We began with a minibinder of 63 residues, built mainly from two helices, that had no settled place on its target: the predictions could not position it with any confidence. The target was a nucleotidyltransferase family protein from Virgibacillus.

The target sequence was: MISSLVMYITDTLNATKGTWGIGGSQLLYQYGIVDEVHDLDLIIPDNEVQLFTGAMRCIGTEKDVQKKHPFLTTYFFKFCVDQLEVDVMSEFKIGHSDGVYTYAFTKNSIVEHQIKGKKVPFCKLEDWFILYQLIPGRERKVKQLENYFLGNGICYPSILLAAIEENLPLQMKKRIQTVLDNTIEANGNWKSK

The starting binder was: NPFSSEAAEMFIEQLARNLEEAMEFLEENGGDDDDDEEARRKEKRLMERFMEYAERMLRRAQQ

In silico complex, binder last:
């Protein structure tokens, strides 16, 4: 269940009327893929950075940030809200052996969920499946997403199909194609209720 | 009957949503700049891949 602190942050960000989305472990938690969430990852468009950082400064303490390879994200901020660490990112960019992958965040990058009578915008699992493969040390989350897709199908095949057309590592493209292939039967299992 | 009314409606609806999402994705992520030839080539390749994917799903549903 989403925490009251995350719902409070959601109220604050929804009041901006800007476009934003919850990613990372809180997204995976929403779908039952992980059991615990210890931080909050937020994605915003780069043309709304001042709007969202202004809102976050009203409710939390901004912390120093040191960007590390492979992260090339244009805007990266870190806040602490009542002991919850909150990362706010725009133009989420990750370097890899074959180039730079940009998470193109738009209005179509989110799915709104109705939680306790409020609209809570979440990123799409397919986008984070790609991102986690590019972030070192995230193999467990990649496998958890694969297992989720195998059991439930994929909702946004165009995201994975577009990723294959990007200049990504070959092994990553093969992994994405395998997910597409292995979930065709699950997506097409319409004969069961 | 593999195409009972309810089950067939669910499958067709899912395929329609997937197609609609692919078209929206192309509009948002690849089709804004008329002068960007590489973006147009990526759009064409993406549509081709989506059509192949949809065809595979239809064949699996008919088995």
């Amino acid at each position: 269940m989403i925490s009251s602190l995350v719902m409070y942050i959601t109220d604050t960000l929804n009041a901006t009327k800007g476009t934003w989305g919850i990613g990372g472990s809180q997204l995976l938690y929403q779908y039952g893929i992980v059991d615990e969430v210890h931080d909050l990852d937020l994605i915003i468009p780069d043309n709304e950075v001042q709007l969202f950082t202004g809102a976050m400064r009203c409710i939390g303490t901004e912390k120093d940030v040191q960007k590390k390879h492979p992260f090339l994200t244009t805007y990266f901020f870190k806040f602490c809200v009542d002991q919850l660490e909150v990362d706010v990112m725009s133009e989420f960019k990750i370097g890899h052996s074959d180039g730079v992958y940009t998470y193109a965040f738009t209005k179509n990058s989110i799915v709104e969920h109705q939680i306790k009578g409020k609209k809570v915008p979440f990123c799409k699992l397919e986008d984070w499946f790609i991102l986690y493969q590019l972030i070192p040390g995230r193999e467990r989350k990649v496998k958890q997403l694969e297992n989720y897709f195998l059991g439930n199908g994929i909702c946004y095949p165009s995201i994975l199909l577009a990723a294959i057309e990007e200049n990504l590592p070959l092994q990553m493209k093969k992994r994405i194609q395998t997910v597409l292939d292995n979930t065709i039967e699950a997506n097409g299992n319409w004969k069961s209720k | 009957n593999p195409f009972s009314s309810e089950a067939a409606e669910m499958f067709i609806e899912q395929l329609a949503r997937n197609l609609e999402e692919a078209m929206e994705f192309l509009e948002e992520n690849g089709g804004d700049d008329d002068d960007d030839e590489e973006a147009r080539r990526k759009e064409k390749r993406l549509m081709e891949r989506f059509m192949e994917y949809a065809e595979r799903m239809l064949r699996r549903a008919q088995q």

Every structure here, and every rise or fall in binding, came from computation and was not checked by experiment. In each round, a script made one or more swaps in the best design so far, which I'll call the reference.

The first round was M57Q, in the binder's second helix. Carrying it, the binder was predicted to bind about as well as the reference, which we kept. Glutamine is similar in length to methionine but polar. With neither version reliably docked, we had no contacts to compare.

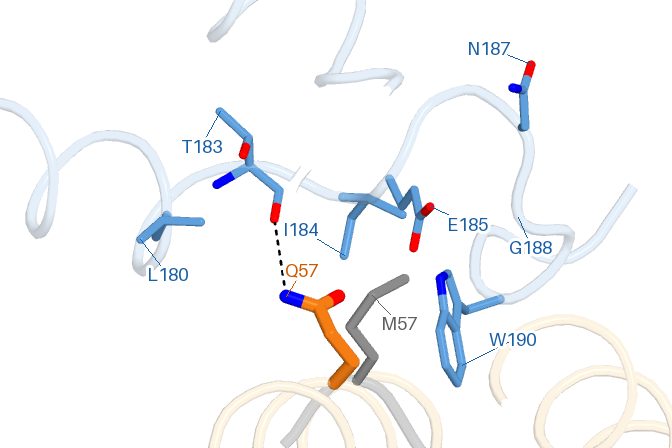
Binder swap M57Q near target I184, N187, G188 and W190, with the old side chain in gray, the new one in orange and target residues in blue. Dashes in these pictures mark polar contacts in a single prediction; the text goes by what most predictions agree on, which may be fewer bonds.

For the next variant, L46K, predicted binding deteriorated. The swap put a positive charge in place of a hydrophobic side chain on the second helix. The placement was uncertain both before and after, so I can't point to a lost contact.

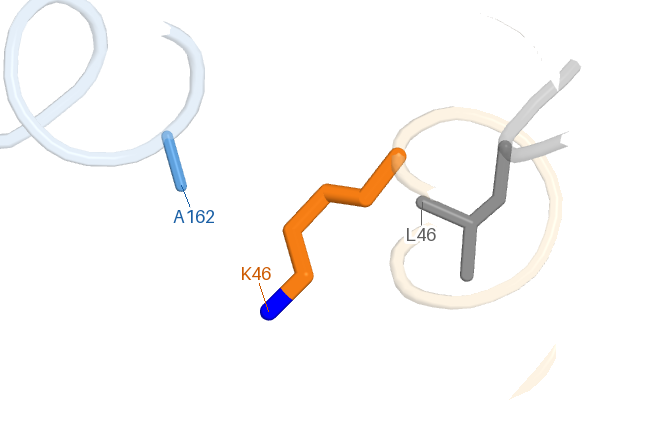
L46K near target A162, with the old binder laid onto the new pose.

We then compared R49E with the reference, and the computed outcome was negative for binding. This reversed a charge one helical turn further along, again with no dependable pose to explain the result.

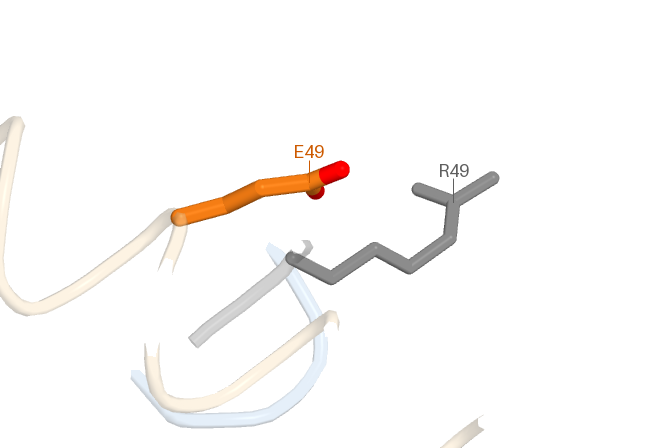
R49E, with the old binder laid onto the new pose and no target residue close enough to draw.

With F3Y/E28P/L46D/R49K, the binder was predicted to bind less well. Proline tends to disrupt a helix, here the first, and aspartate put a charge at position 46. Either might have hurt, but the swaps came together and the binder remained unplaced.

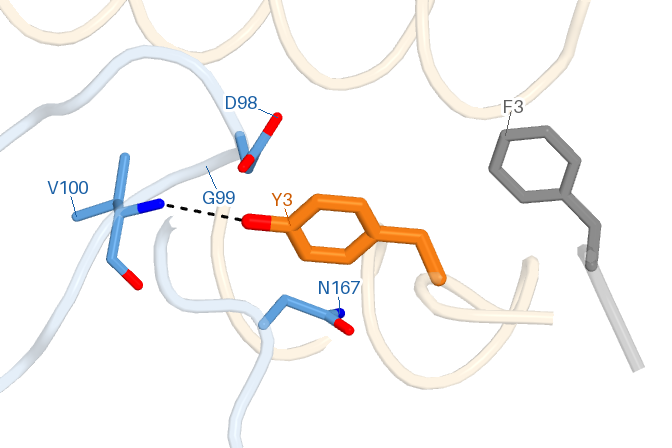
F3Y near target D98, G99, V100 and N167, with the old binder laid onto the new pose.

For P2K/M10A/L46Y/R60E, which touched the opening loop and both helices, modelled binding fell. No trustworthy interface emerged. Every replacement of L46 so far had been in a losing variant, although only the lysine had been tested alone.

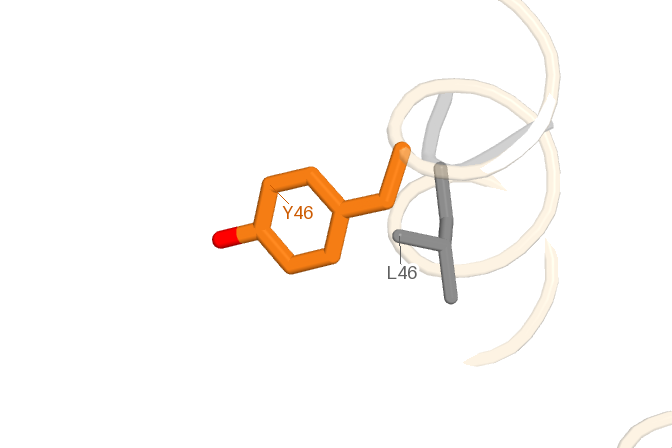
L46Y, with the old binder laid onto the new pose and no target residue within drawing range.

Next came F50W/A61E, and the computed effect on binding was unfavorable. These swaps enlarged an aromatic ring and added an acid on the second helix. We still had no pose to interpret, and the starting design remained the reference.

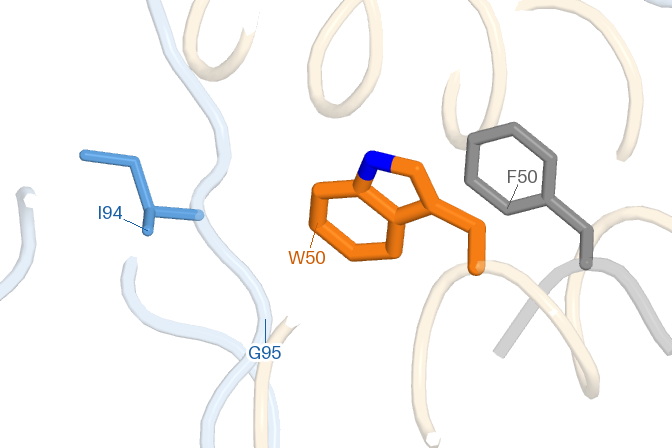
F50W near target I94 and G95, with the old binder laid onto the new pose.

Carrying F11I/F25N/G30A/R60L, the binder improved in predicted binding and became the new reference. For the first time, it settled into a definite position. On the first helix, I11 rested against target W190, N25 grazed target T106, and A30 made no consistent contact. On the second, L60 lay against target I184 and E185.

Removing bulky rings may have let the first helix fit, and alanine favors a helix more than glycine does, but no swap could be credited individually. We did now have an interface to reason from.

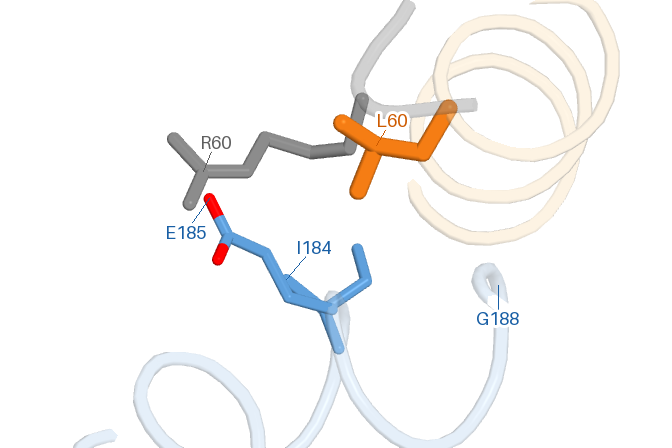
R60L beside target I184, E185 and G188.

For M57R, predicted binding weakened. The binder's M57 had been nestled against target I184, N187, G188 and W190, and with arginine there the pose was no longer reliable. I would infer that this partly hydrophobic patch suits a flexible, uncharged side chain better than a charged one. Glutamine had made little difference earlier, but in a binder that was not yet docked.

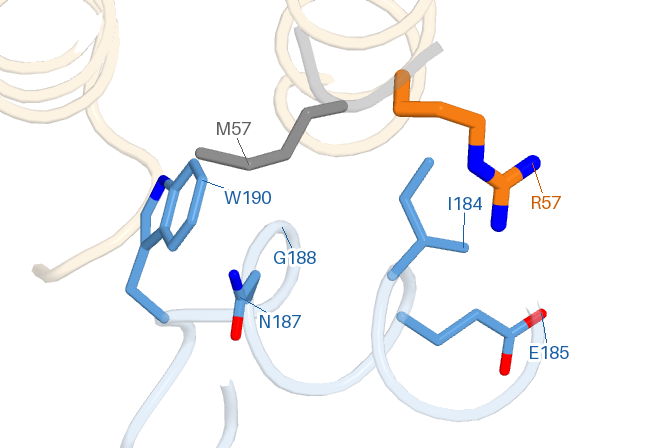
M57R near target I184, N187, G188 and W190, with the variant laid onto the earlier design's pose.

Against the same reference, F3M/D36P/R49L/R56K came out strongly negative for computed binding, and the defined pose disappeared. The binder's F3 had only brushed target W190, and D36 had no regular partner. The arginines had been doing more: R49 packed against target I164 and E165 and formed a salt bridge with E165, while R56 paired with target D181 and leaned on I184.

Leucine cannot form a salt bridge, and lysine keeps the charge but has less reach than arginine. Those were plausible causes, though a proline in the second helix could also have contributed.

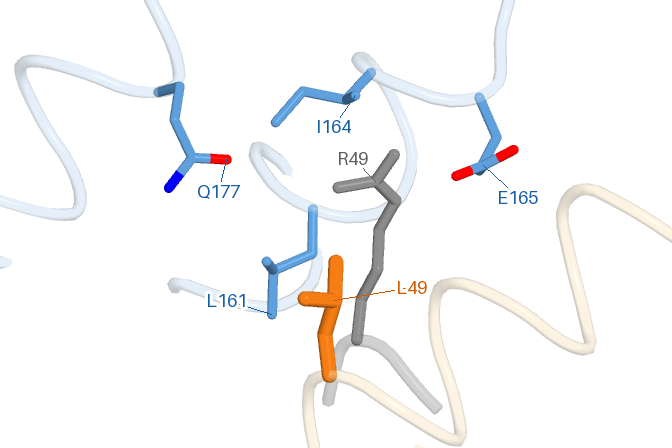
R49L near target L161, I164, E165 and Q177, with the variant laid onto the earlier design's pose.

With A61Q, the binder's predicted binding was essentially unchanged, so the swap was not kept. Both side chains merely skimmed target G188, as you might expect at the rim of an interface. Elsewhere, binder N18 picked up contact with target Y156, to no evident benefit.

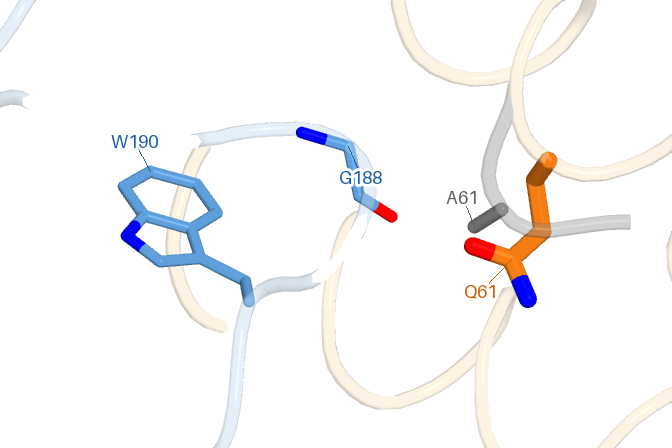
A61Q near target G188 and W190.

For M10E/F50V, modelled binding improved, and both swaps went forward. Position 10 had no lasting target contact in either form. F50 had packed against target S158 and L161, whereas the smaller valine only just reached L161.

The binder also shifted. Its I11 now met target P157, Q14 met target Y156, and N18 traded a backbone hydrogen bond with target S158 for a side-chain one. Binder E21 lost its contact with target N108 and its salt bridge to K124. Perhaps trimming the ring allowed a better seating, though the glutamate's share was not separated out.

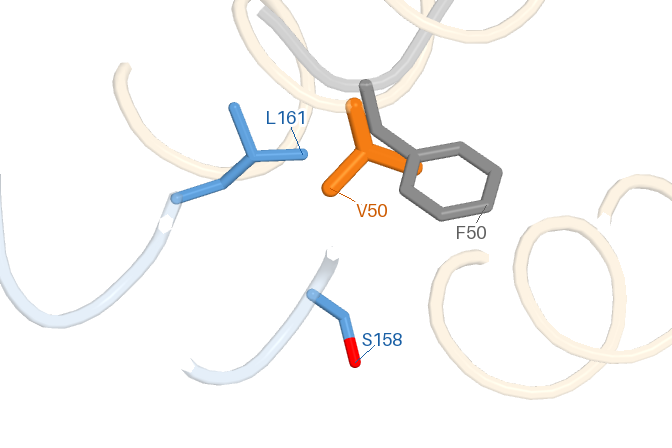
F50V beside target S158 and L161.

We set E10L/I11V/Y53W/R56K against this new reference, and the computed result was a large loss in binding, with no dependable pose. The binder's Y53 had sat among target P157, L161, L180 and I184, a hydrophobic cluster where tryptophan may have been too bulky. Valine shortened the side chain that touched target P157, and lysine again replaced the arginine paired with target D181. Position 10 had been out of contact. R56K had now appeared in both of the steep declines, but never alone.

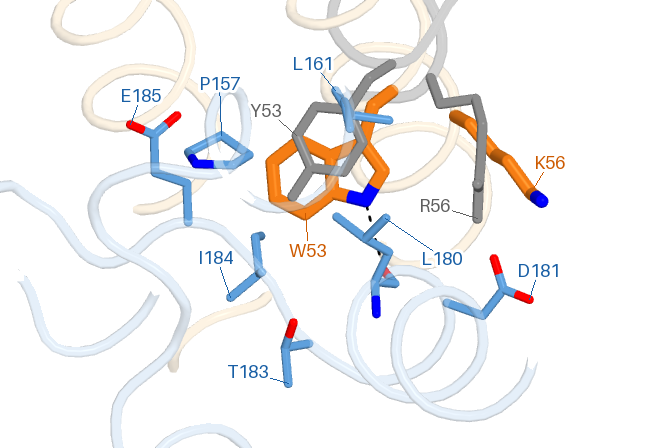
Y53W and R56K among target P157, L161, L180, D181, T183, I184 and E185.

Carrying F3H/I11F/R45H/L60M, the binder was predicted to bind far less well, and its placement again became uncertain. F3 had not been holding the target, but I11 had touched target P157, L60 had touched I184 and E185, and R45 had formed a salt bridge with E165. Histidine is shorter than arginine and mostly neutral, so it would be a poor partner for that glutamate. The restored ring at position 11 was another suspect.

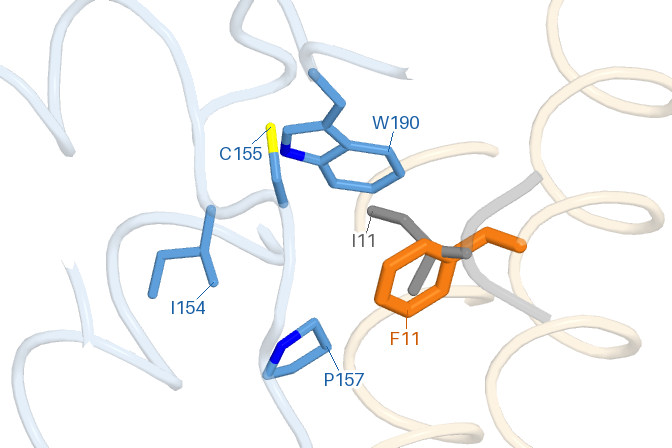
I11F near target I154, C155, P157 and W190, with the variant laid onto the earlier design's pose.

For E10V/K42R, predicted binding declined. Position 10 still had no steady partner. Arginine at 42 kept the lysine's salt bridge to target E166 but lost its packing against E165.

The binder shifted too, largely undoing the contact changes that had come with M10E/F50V. E21 returned to target N108 and K124, while the contacts of I11 with target P157, Q14 with Y156 and N18 with S158 were lost. That raised the possibility that position 10 mattered indirectly, although K42R could equally have been responsible.

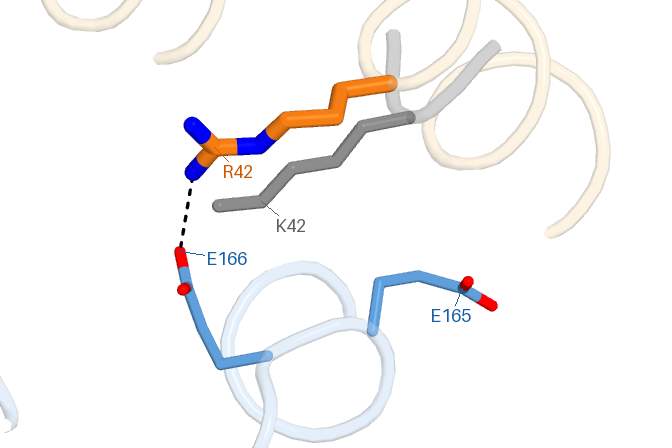
K42R beside target E165 and E166.

The next round was N18D, on the first helix. Its computed outcome was positive for binding, and it became the reference. Aspartate kept the asparagine's hydrogen bond to target S158 and also packed against that serine. Meanwhile, binder L15 reached target P157, and R49 reached target L161.

Here a single swap could take the credit. A carboxylate is a strong hydrogen-bond acceptor, and S158 lies near the start of a target helix, where negative charge is often welcome. That may be why such a small change of shape helped.

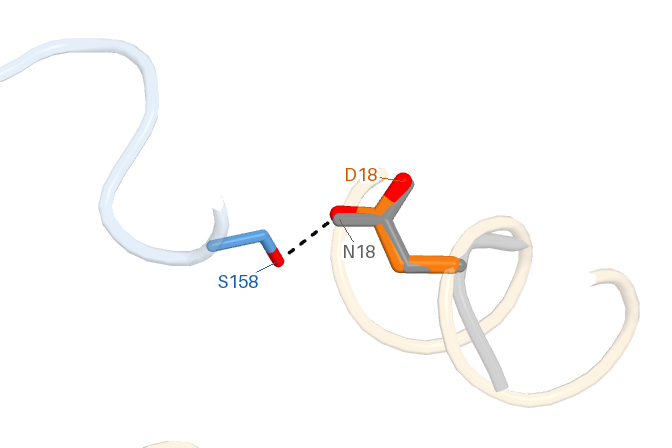
N18D beside target S158.

With A22T added, the binder was again improved in predicted binding, and we kept the swap. Alanine had made no consistent contact, while the somewhat larger threonine packed against target S158.

The pose adjusted around it. Binder D18 gained packing against target Y156 and a hydrogen bond to the backbone of S158, and the backbone of binder L19 bonded to S158 too. In exchange, I11 left target P157, Q14 left Y156, and R49 left I164. My reading is that threonine filled a small gap, and that the closer fit around the serine outweighed those losses.

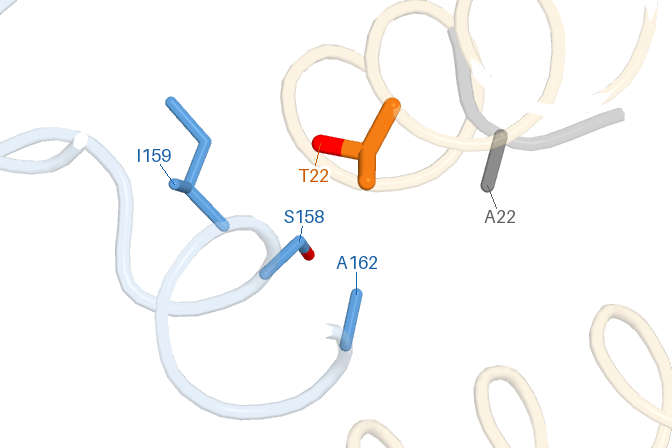
A22T near target S158, I159 and A162, with the old binder laid onto the new pose.

For E24L/N25Y, modelled binding deteriorated sharply, and the binder could no longer be placed reliably. E24 had been hydrogen-bonded to target N108, and N25 had both bonded to and packed against target T106. Leucine's side chain cannot hydrogen-bond, and tyrosine is much larger than asparagine. This polar stretch of the target seemed to prefer the original partners, though we could not divide the blame.

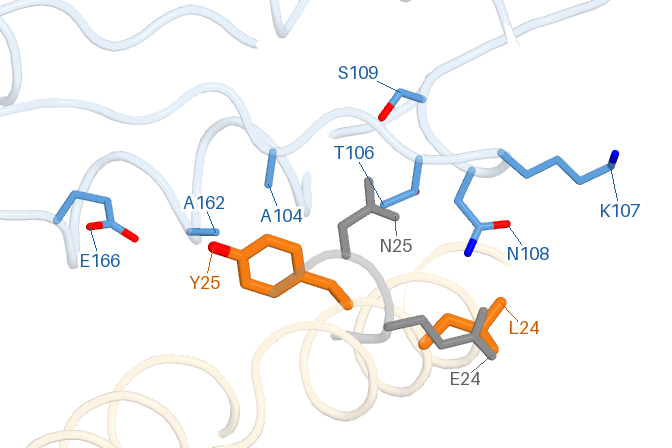
E24L and N25Y near target A104, T106, K107, N108 and S109.

We then compared Q14H/L60R with the reference. The computed outcome was favorable for binding, and both swaps were kept. Q14 had packed against target W190 and K191. Histidine stayed against W190 and added a hydrogen bond to the backbone of target C155. Arginine at 60 preserved the leucine's packing on target I184 while adding a salt bridge to E185, and binder M57 gained contact with W190.

Each new side chain thus combined packing with a polar bond, and either could have driven the gain. Notice that R60 was the starting residue, so its earlier replacement by leucine may simply have been carried along with more useful swaps.

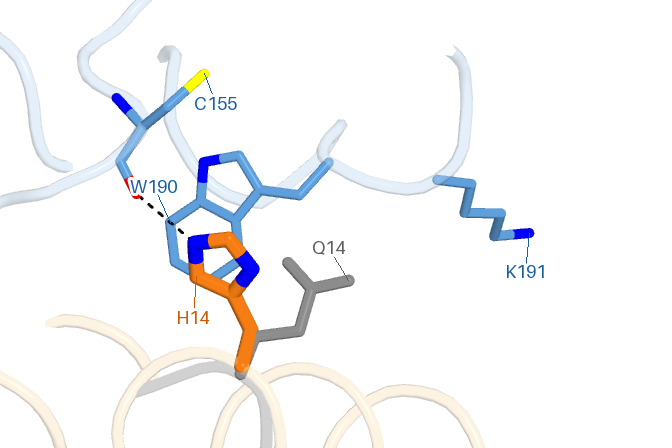
Q14H beside target C155, W190 and K191.

That last variant was the best design overall. Relative to the start it carried M10E/F11I/Q14H/N18D/A22T/F25N/G30A/F50V, and it was predicted to bind far better, through a confidently modelled interface.

Its sequence was: NPFSSEAAEEIIEHLARDLEETMENLEENAGDDDDDEEARRKEKRLMERVMEYAERMLRRAQQ

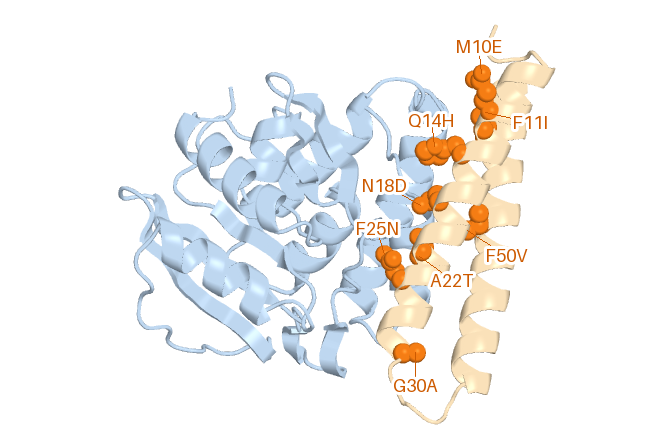
The final complex, with the target in pale blue, the binder in pale orange and side chains that differ from the start as orange spheres.

So what did this target want? On the binder's first helix, the predictions favored compact polar side chains around target S158: an aspartate at 18 to accept hydrogen bonds and a threonine at 22 to pack. These were the gains traced to single swaps. On one side, H14 and L15 lay against target W190, with the histidine also bonding to the C155 backbone. On the other, E21 paired with target K124, E24 bonded to N108, and N25 bonded to A104, T106 and S109.

On the second helix, the predictions favored a hydrophobic core flanked by positive charges. Binder L46, V50, Y53 and M57 covered the surface running from target P157 and L161 to I184 and W190. Around them, binder K42 paired with target E166, R45 and R49 with E165, R56 with D181, and R60 with E185.

The predictions argued against a positive charge at binder position 57. Less firmly, because the evidence came from combined swaps, they disfavored aromatic rings at 11, 25 and 50, anything bulkier than tyrosine at 53, and replacing the polar partner at 24 or the arginines at 45, 49 and 56.